Designing a minibinder for a Bacteroidota IPExxxVDY family protein

The starting design is a 63-residue minibinder that lays its first helix across an IPExxxVDY family protein from Bacteroidota and pairs a strand with the target's N-terminal strand. All structures and binding effects here are computed predictions, not experimental findings.

Target sequence: MSNTIKMNLPESFDFTLIAIITSEPIYRLGWLLNQSLKIDLKEDRPLQIYHAKRKIVQEFDHFRQLGTHDQPEVNLIQNRSLNGHFTEEQKQVDFWLKFEPRKEGASTLVEKIKSIQNISLAFEANPGSLKSKDRFIFSLGEEV

Starting binder: SEEQRKRVNFLFRKFRKRQYLVSREAGIKSGVLEFTYDPGDPEEIKRNFKKALRRFVEKYGNQ

Binder Gly31, Leu33, Phe35 and Tyr37 form backbone hydrogen bonds with target Leu9, Met7, Ile5 and Asn3, respectively. The helix runs from target His69, past Phe13, to Asp134 and Ile137. Each candidate makes replacements in the best binder so far, called the reference, which is initially the starting design.

1. Binder Tyr37 hydrogen-bonds to target Asn3 and rests against Ile5, while binder Asp38 grazes target Met1 and Ser2. What is your verdict on Tyr37→Lys with Asp38→Lys: a help, a hindrance, or neither? Prediction: a major hindrance to binding. The binder can no longer be placed reliably. Losing the ring while adding adjacent positive charges may unsettle this end of the strand.

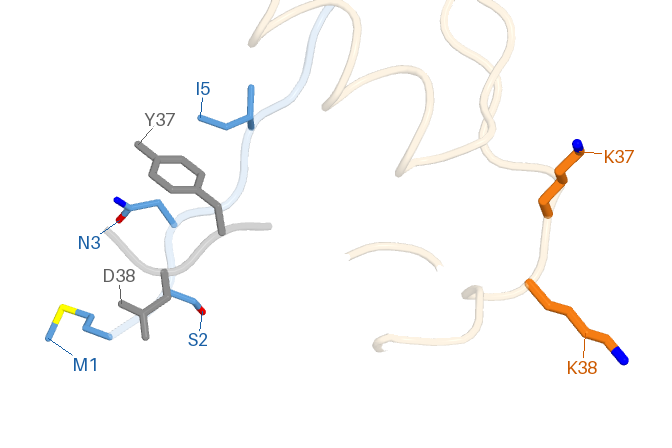
Tyr37→Lys and Asp38→Lys are overlaid on the reference, with old side chains gray, new ones orange, and target Met1, Ser2, Asn3 and Ile5 blue. Throughout, dashed lines are the polar contacts of just the one model drawn; the text goes by what most predictions agree on, which may be fewer bonds.

2. Binder Phe35 lies against target Ile5, and Phe49, on the binder's second helix, meets target Met7 and Val144. If you try Phe35→Arg with Phe49→Tyr, what do you anticipate? Prediction: a steep decline in binding. No dependable arrangement emerges, plausibly because a charge and a hydroxyl are costly to bury among these nonpolar residues.

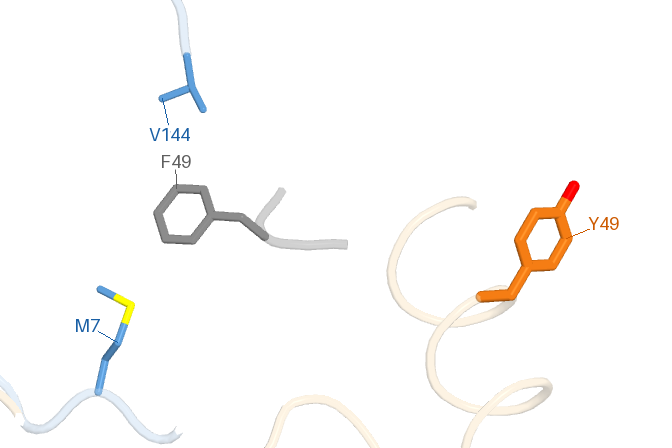
Phe49→Tyr is overlaid on the reference beside target Met7 and Val144.

3. Binder Phe10 covers the target loop from Gly67 to His69, and binder Leu33 touches target Met7. How do Phe10→Tyr and Leu33→Asp change binding? Prediction: they erode it severely. The binder's position becomes uncertain. Aspartate is a reasonable suspect, since it forms strands poorly and brings charge beside methionine, but the tyrosine may contribute.

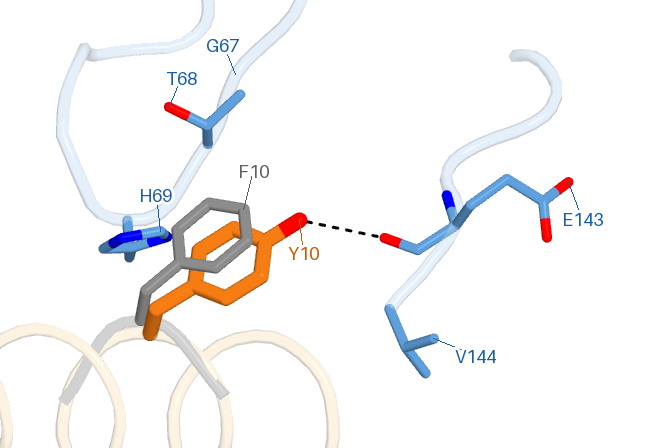
Phe10→Tyr is shown with target Gly67, Thr68, His69, Glu143 and Val144.

4. Binder Tyr20 contacts target Pro10, Phe13 and Ile137 and hydrogen-bonds to Asp134, while binder Leu33 sits against target Met7. Does binding rise after Tyr20→Phe and Leu33→Tyr? Prediction: no, it falls. Phe20 keeps the ring contacts but lacks the hydroxyl for Asp134. Tyr33 keeps the backbone bond to Met7 but loses the packing. Either loss could explain the result.

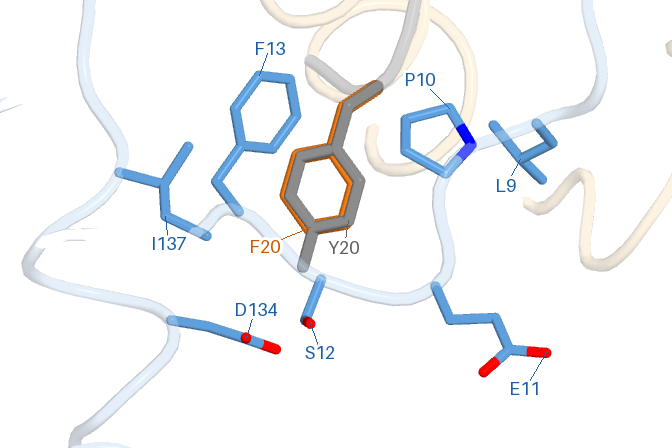
Tyr20→Phe appears among target Pro10, Phe13, Asp134 and Ile137.

5. On the binder's first helix, Arg18 touches target Val144, and Leu21 touches target Ile137, Phe138 and Ser139. What is the expected outcome of Arg18→Lys with Leu21→His? Prediction: probably improved binding, and this candidate becomes the reference. Lys18 only brushes Val144, while His21 rests on Ile137 and hydrogen-bonds to its backbone. Binder Phe12 and Phe35 also gain contact with target Met7. These gains may outweigh the lost salt bridge between binder Arg13 and target Glu100, though neither replacement can be credited alone.

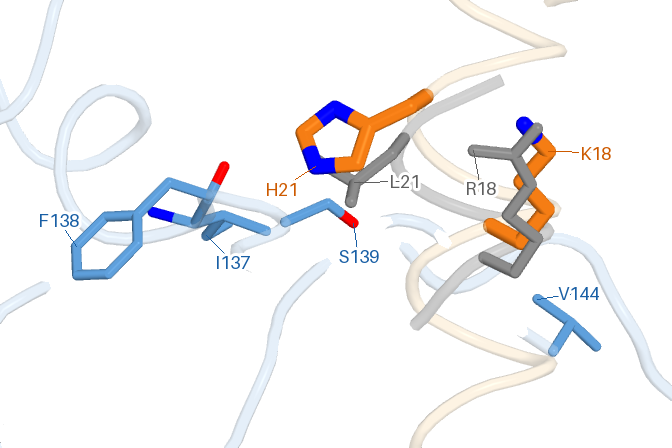
Leu21→His and Arg18→Lys are shown with target Ile137, Phe138, Ser139 and Val144.

6. Binder Phe10 lies along the target's His69 loop, and binder Ser23 adjoins target Leu9. Does a candidate with Phe10→Asn and Ser23→Lys gain or lose affinity? Prediction: it loses a great deal. With no trustworthy complex to inspect, we can only infer that asparagine covers the loop poorly or that lysine crowds Leu9.

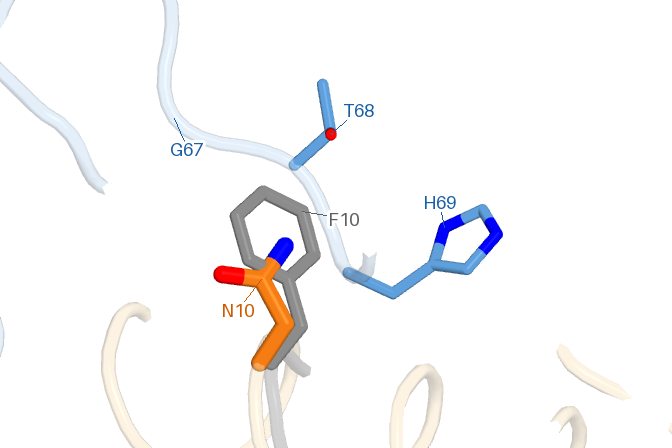
Phe10→Asn appears beside target Gly67, Thr68 and His69.

7. Binder Lys17 touches target Phe13 and pairs with Glu100, near the like-charged Lys98. Binder Gln19 bonds to the backbone of target Met7 and contacts Leu9 and Pro10. Are Lys17→Arg and Gln19→Leu a help, a hindrance, or neither? Prediction: neither, really, so the reference stays. Arg17 adds a salt bridge to target Glu73, while Leu19 keeps the packing but gives up the hydrogen bond. Gain and loss may cancel.

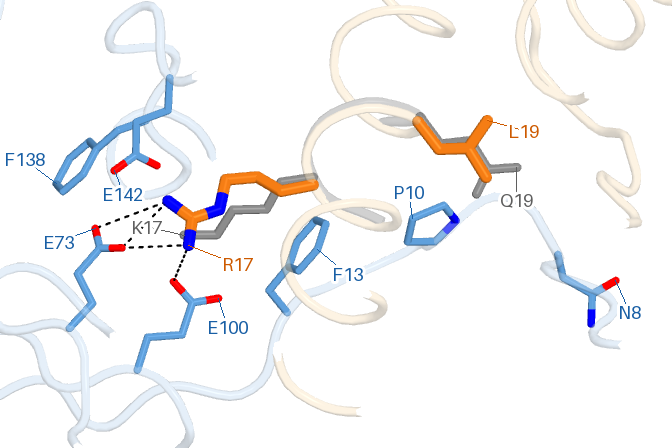
Lys17→Arg and Gln19→Leu are shown with target Pro10, Phe13, Glu73 and Glu100.

8. Binder Tyr20 sits against target Phe13 and Ile137 and bonds to Asp134, whereas Glu44, on the binder's second helix, makes no lasting target contact. What do you anticipate from Tyr20→Glu with Glu44→Gln? Prediction: a sharp decline in binding. The binder finds no convincing placement. The likelier cause is Glu20, which removes the ring and brings negative charge toward Asp134.

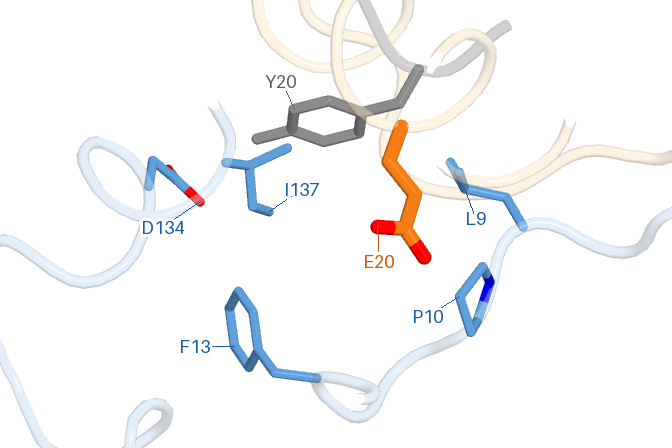
Tyr20→Glu appears among target Leu9, Pro10, Phe13, Asp134 and Ile137.

9. Binder Arg13 now only skims target Thr68 and Pro101, and binder Arg16 leans on target Met7. What do Arg13→His and Arg16→Glu do to binding? Prediction: they erode it. His13 contacts target Phe13 and Pro101 and bonds to Glu100, while Glu16 leaves Met7 for Phe13. Binder Phe12 also loses Met7, and binder His21 loses target Ile137. The new contacts apparently fail to compensate.

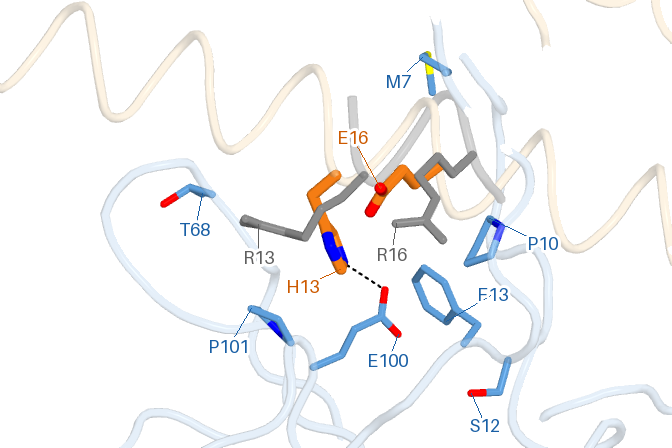
Arg16→Glu and Arg13→His are shown with target Met7, Phe13, Glu100 and Pro101.

10. Binder Phe10 spans target Gly67 to His69, and Glu34 on the binder's strand touches target Thr4 and Lys6. Does binding rise after Phe10→Trp and Glu34→Asp? Prediction: no, it falls. Trp10 keeps the loop contacts and adds a bond to the Gly67 backbone, but Asp34 no longer reaches Thr4, and binder Phe12 loses target Met7. Aspartate's shorter reach and weaker strand preference may be responsible.

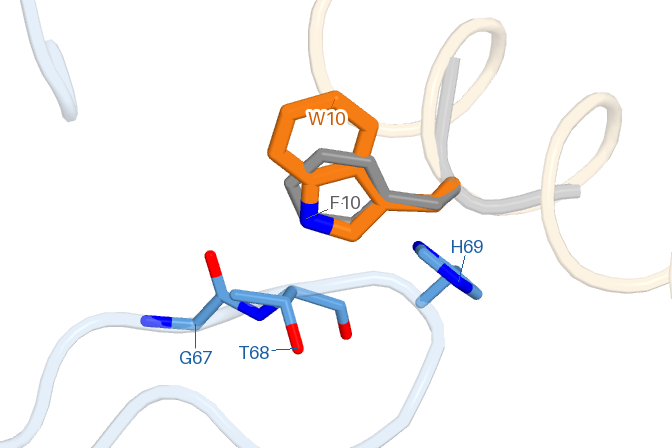
Phe10→Trp appears beside target Gly67, Thr68 and His69.

11. Binder Arg13 lightly touches target Thr68 and Pro101, while binder Phe35 contacts target Ile5 and Met7. What is the expected outcome of Arg13→Lys with Phe35→Met? Prediction: probably much diminished binding. Lys13 has no stable partner, and Met35 holds Ile5 but not Met7, which binder Phe15 also loses. A flexible chain may fill this patch less well than a ring.

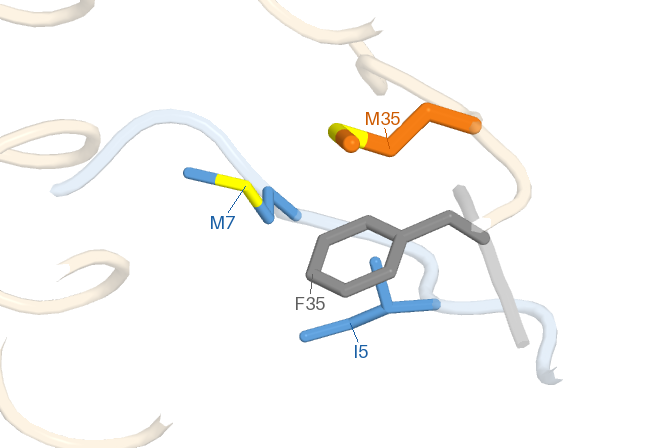
Phe35→Met is shown with target Ile5 and Met7.

12. Binder Arg13 grazes target Thr68 and Pro101, and binder Tyr20 engages target Phe13, Asp134 and Ile137. With Arg13→Phe and Tyr20→Ser, is affinity gained or lost? Prediction: much is lost. The new phenylalanine settles against target Glu100 and Pro101, but Ser20 scarcely reaches target Leu9 and Ile137. Serine has a hydroxyl, yet it is presumably too short to do tyrosine's job.

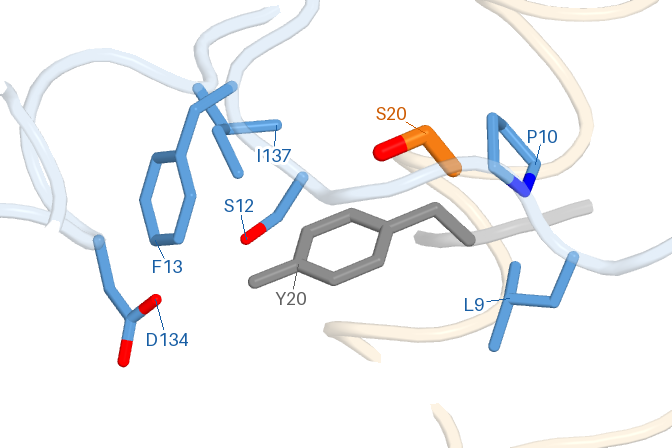
Tyr20→Ser appears among target Leu9, Phe13, Asp134 and Ile137.

13. Binder Phe15 touches target Met7 and Val144, while binder Tyr20 links target Phe13, Asp134 and Ile137. What is your verdict on Phe15→Trp with Tyr20→Leu? Prediction: a serious hindrance to binding. Trp15 retains only Met7 and Leu20 only Ile137, and binder Phe12 and Phe35 both lose Met7. Tryptophan may crowd its neighbours, and hydrophobicity alone seems insufficient at position 20.

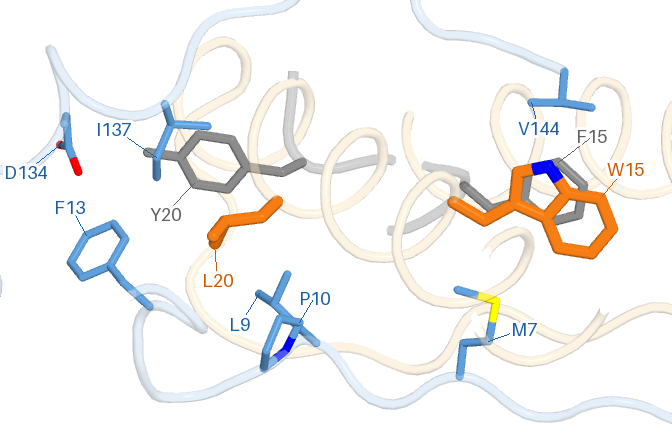
Tyr20→Leu and Phe15→Trp are shown with target Met7, Phe13, Asp134, Ile137 and Val144.

14. Binder Arg7 rests on target His69, and binder Leu33 pairs with target Met7 through the backbone. If you try Arg7→His with Leu33→Phe, what follows? Prediction: a large decline in binding. His7 hardly meets His69. Phe33 keeps the backbone bond and adds packing against Met7, but binder Gly31 loses its bond to target Leu9, and binder Ser23 loses that contact too. The bulkier ring may pry open this end of the pairing.

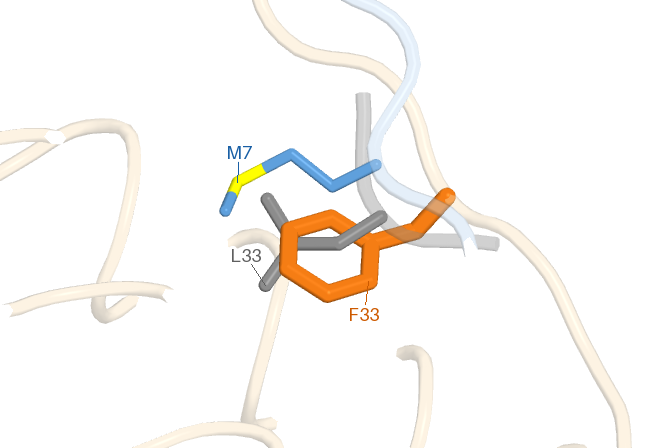
Leu33→Phe appears beside target Met7.

15. Binder Phe15 contacts target Met7 and Val144, and binder His21 touches target Ile137 and bonds to its backbone. How do Phe15→Met and His21→Leu change binding? Prediction: they boost it, and this candidate becomes the reference, retaining Lys18. Met15 keeps both partners, and the restored Leu21 covers target Ile137, Phe138 and Ser139. Binder Lys14 gains target Val144, while binder Arg24 trades its salt bridge with target Asp134 for bonds to the Asp134 and Ile137 backbones. The helix may fit the target's C-terminal stretch more closely, through either replacement or both.

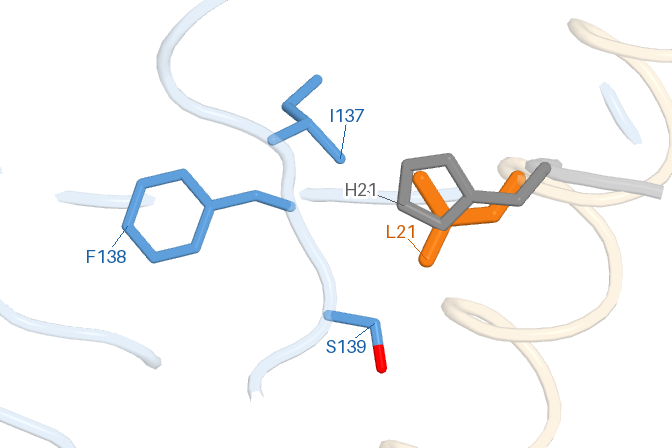
His21→Leu is shown with target Ile137, Phe138 and Ser139.

16. Binder Lys6 forms a salt bridge with target Asp70, and binder Lys18 just brushes target Val144. Does binding rise after Lys6→Ala and Lys18→Arg? Prediction: no, it falls sharply. Ala6 touches target His69 and Arg18 lies against Val144, but the salt bridge is gone, as is the bond from binder Glu3 to His69. The start of the helix may lose its anchor, although restoring arginine could also matter.

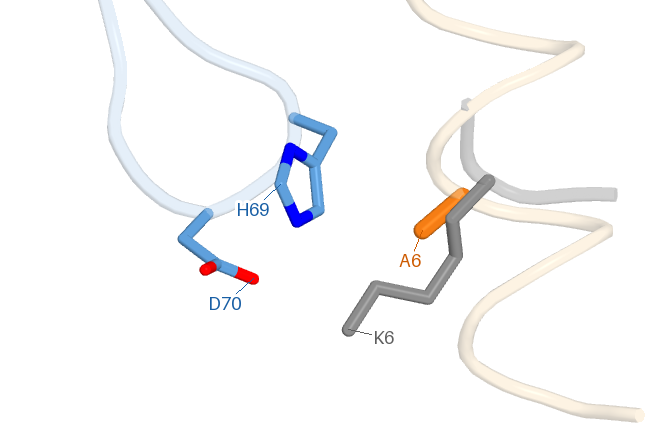
Lys6→Ala appears beside target His69 and Asp70.

17. Binder Leu21 covers target Ile137 to Ser139, and binder Arg24 bonds to the backbones of target Asp134 and Ile137. What is the expected outcome of Leu21→Asn with Arg24→Met? Prediction: probably far weaker binding. The complex has no well-defined arrangement. Methionine's side chain cannot donate arginine's hydrogen bonds, and asparagine offers less surface than leucine or histidine, so both may loosen the helix's hold.

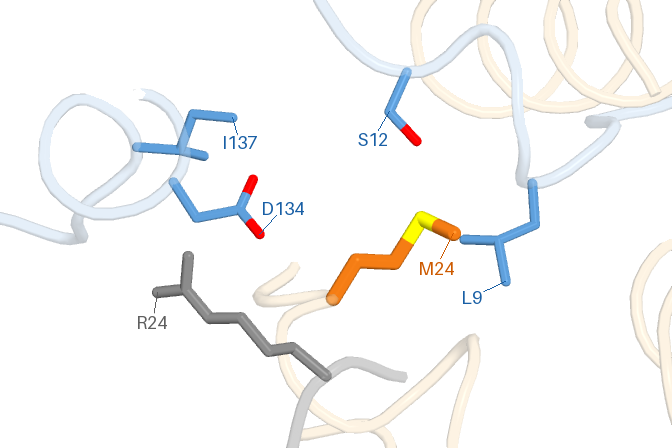
Arg24→Met is overlaid on the reference near target Leu9, Ser12, Asp134 and Ile137.

18. Binder Arg16 leans on target Met7, and Pro39, in a binder loop, skims target Asn3. Does a candidate with Arg16→Ser and Pro39→Ser gain or lose affinity? Prediction: it loses affinity. Ser16 contacts target Phe13 instead, Ser39 has no persistent partner, and binder Phe12 and Phe35 lose Met7. Thinner coverage of Met7 or a more flexible loop could account for this.

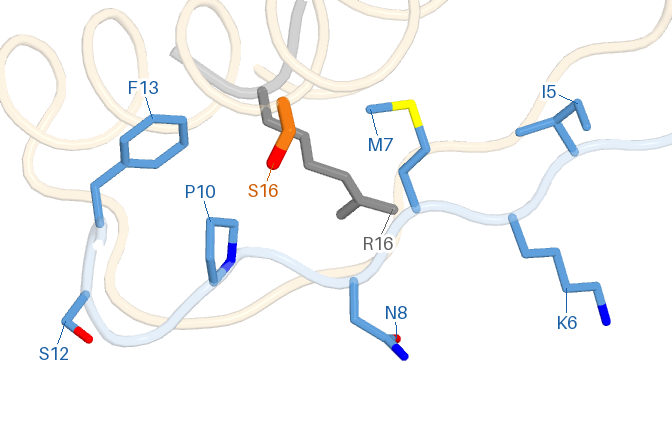
Arg16→Ser is shown with target Ile5, Met7, Pro10 and Phe13.

The best design is candidate 15, which differs from the start by Phe15→Met and Arg18→Lys. It is predicted to bind far better than the starting design, with a confidently modelled interface.

Final binder: SEEQRKRVNFLFRKMRKKQYLVSREAGIKSGVLEFTYDPGDPEEIKRNFKKALRRFVEKYGNQ

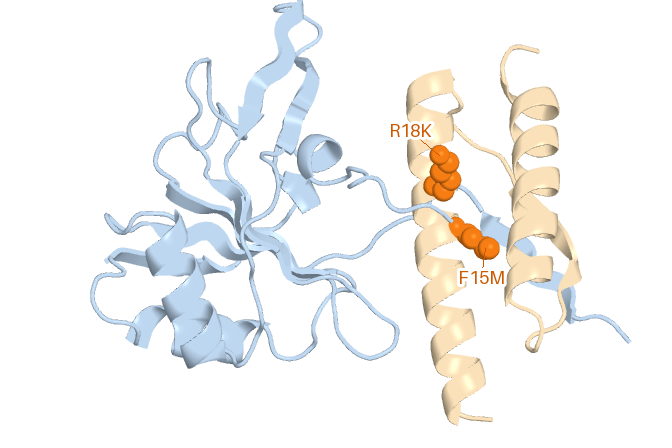
The final complex shows the target in pale blue and the binder in pale orange, with the Phe15→Met and Arg18→Lys side chains as orange spheres.

What, then, does this target want? Because replacements come in pairs, preferences at single positions remain inferences. The predictions favor an intact backbone pairing along target Asn3 to Leu9, with binder Leu33, Glu34 and aromatic rings at 35 and 37. Around target Met7 and Val144, they favor nonpolar cover from binder Phe12, Met15 and Phe49, supported by the long side chain of Arg16.

On the binder's helix, they favor tyrosine at 20, whose ring meets target Phe13 and Ile137 while its hydroxyl reaches Asp134. Binder Leu21 and Arg24 hold the target's Ile137 region, though histidine also seems tolerated at 21, and lysine at 18 is present in both improved designs. Binder Phe10 covers the target's His69 loop, and positive side chains at binder positions 6 and 17 meet target Asp70 and Glu100.

The predictions disfavor new charges at binder positions 20, 33, 35 and 37, larger rings at 10 and 15, and aromatics at 33. They also caution against trusting any single new contact, since several candidates gain one yet fare worse overall while losing contacts elsewhere.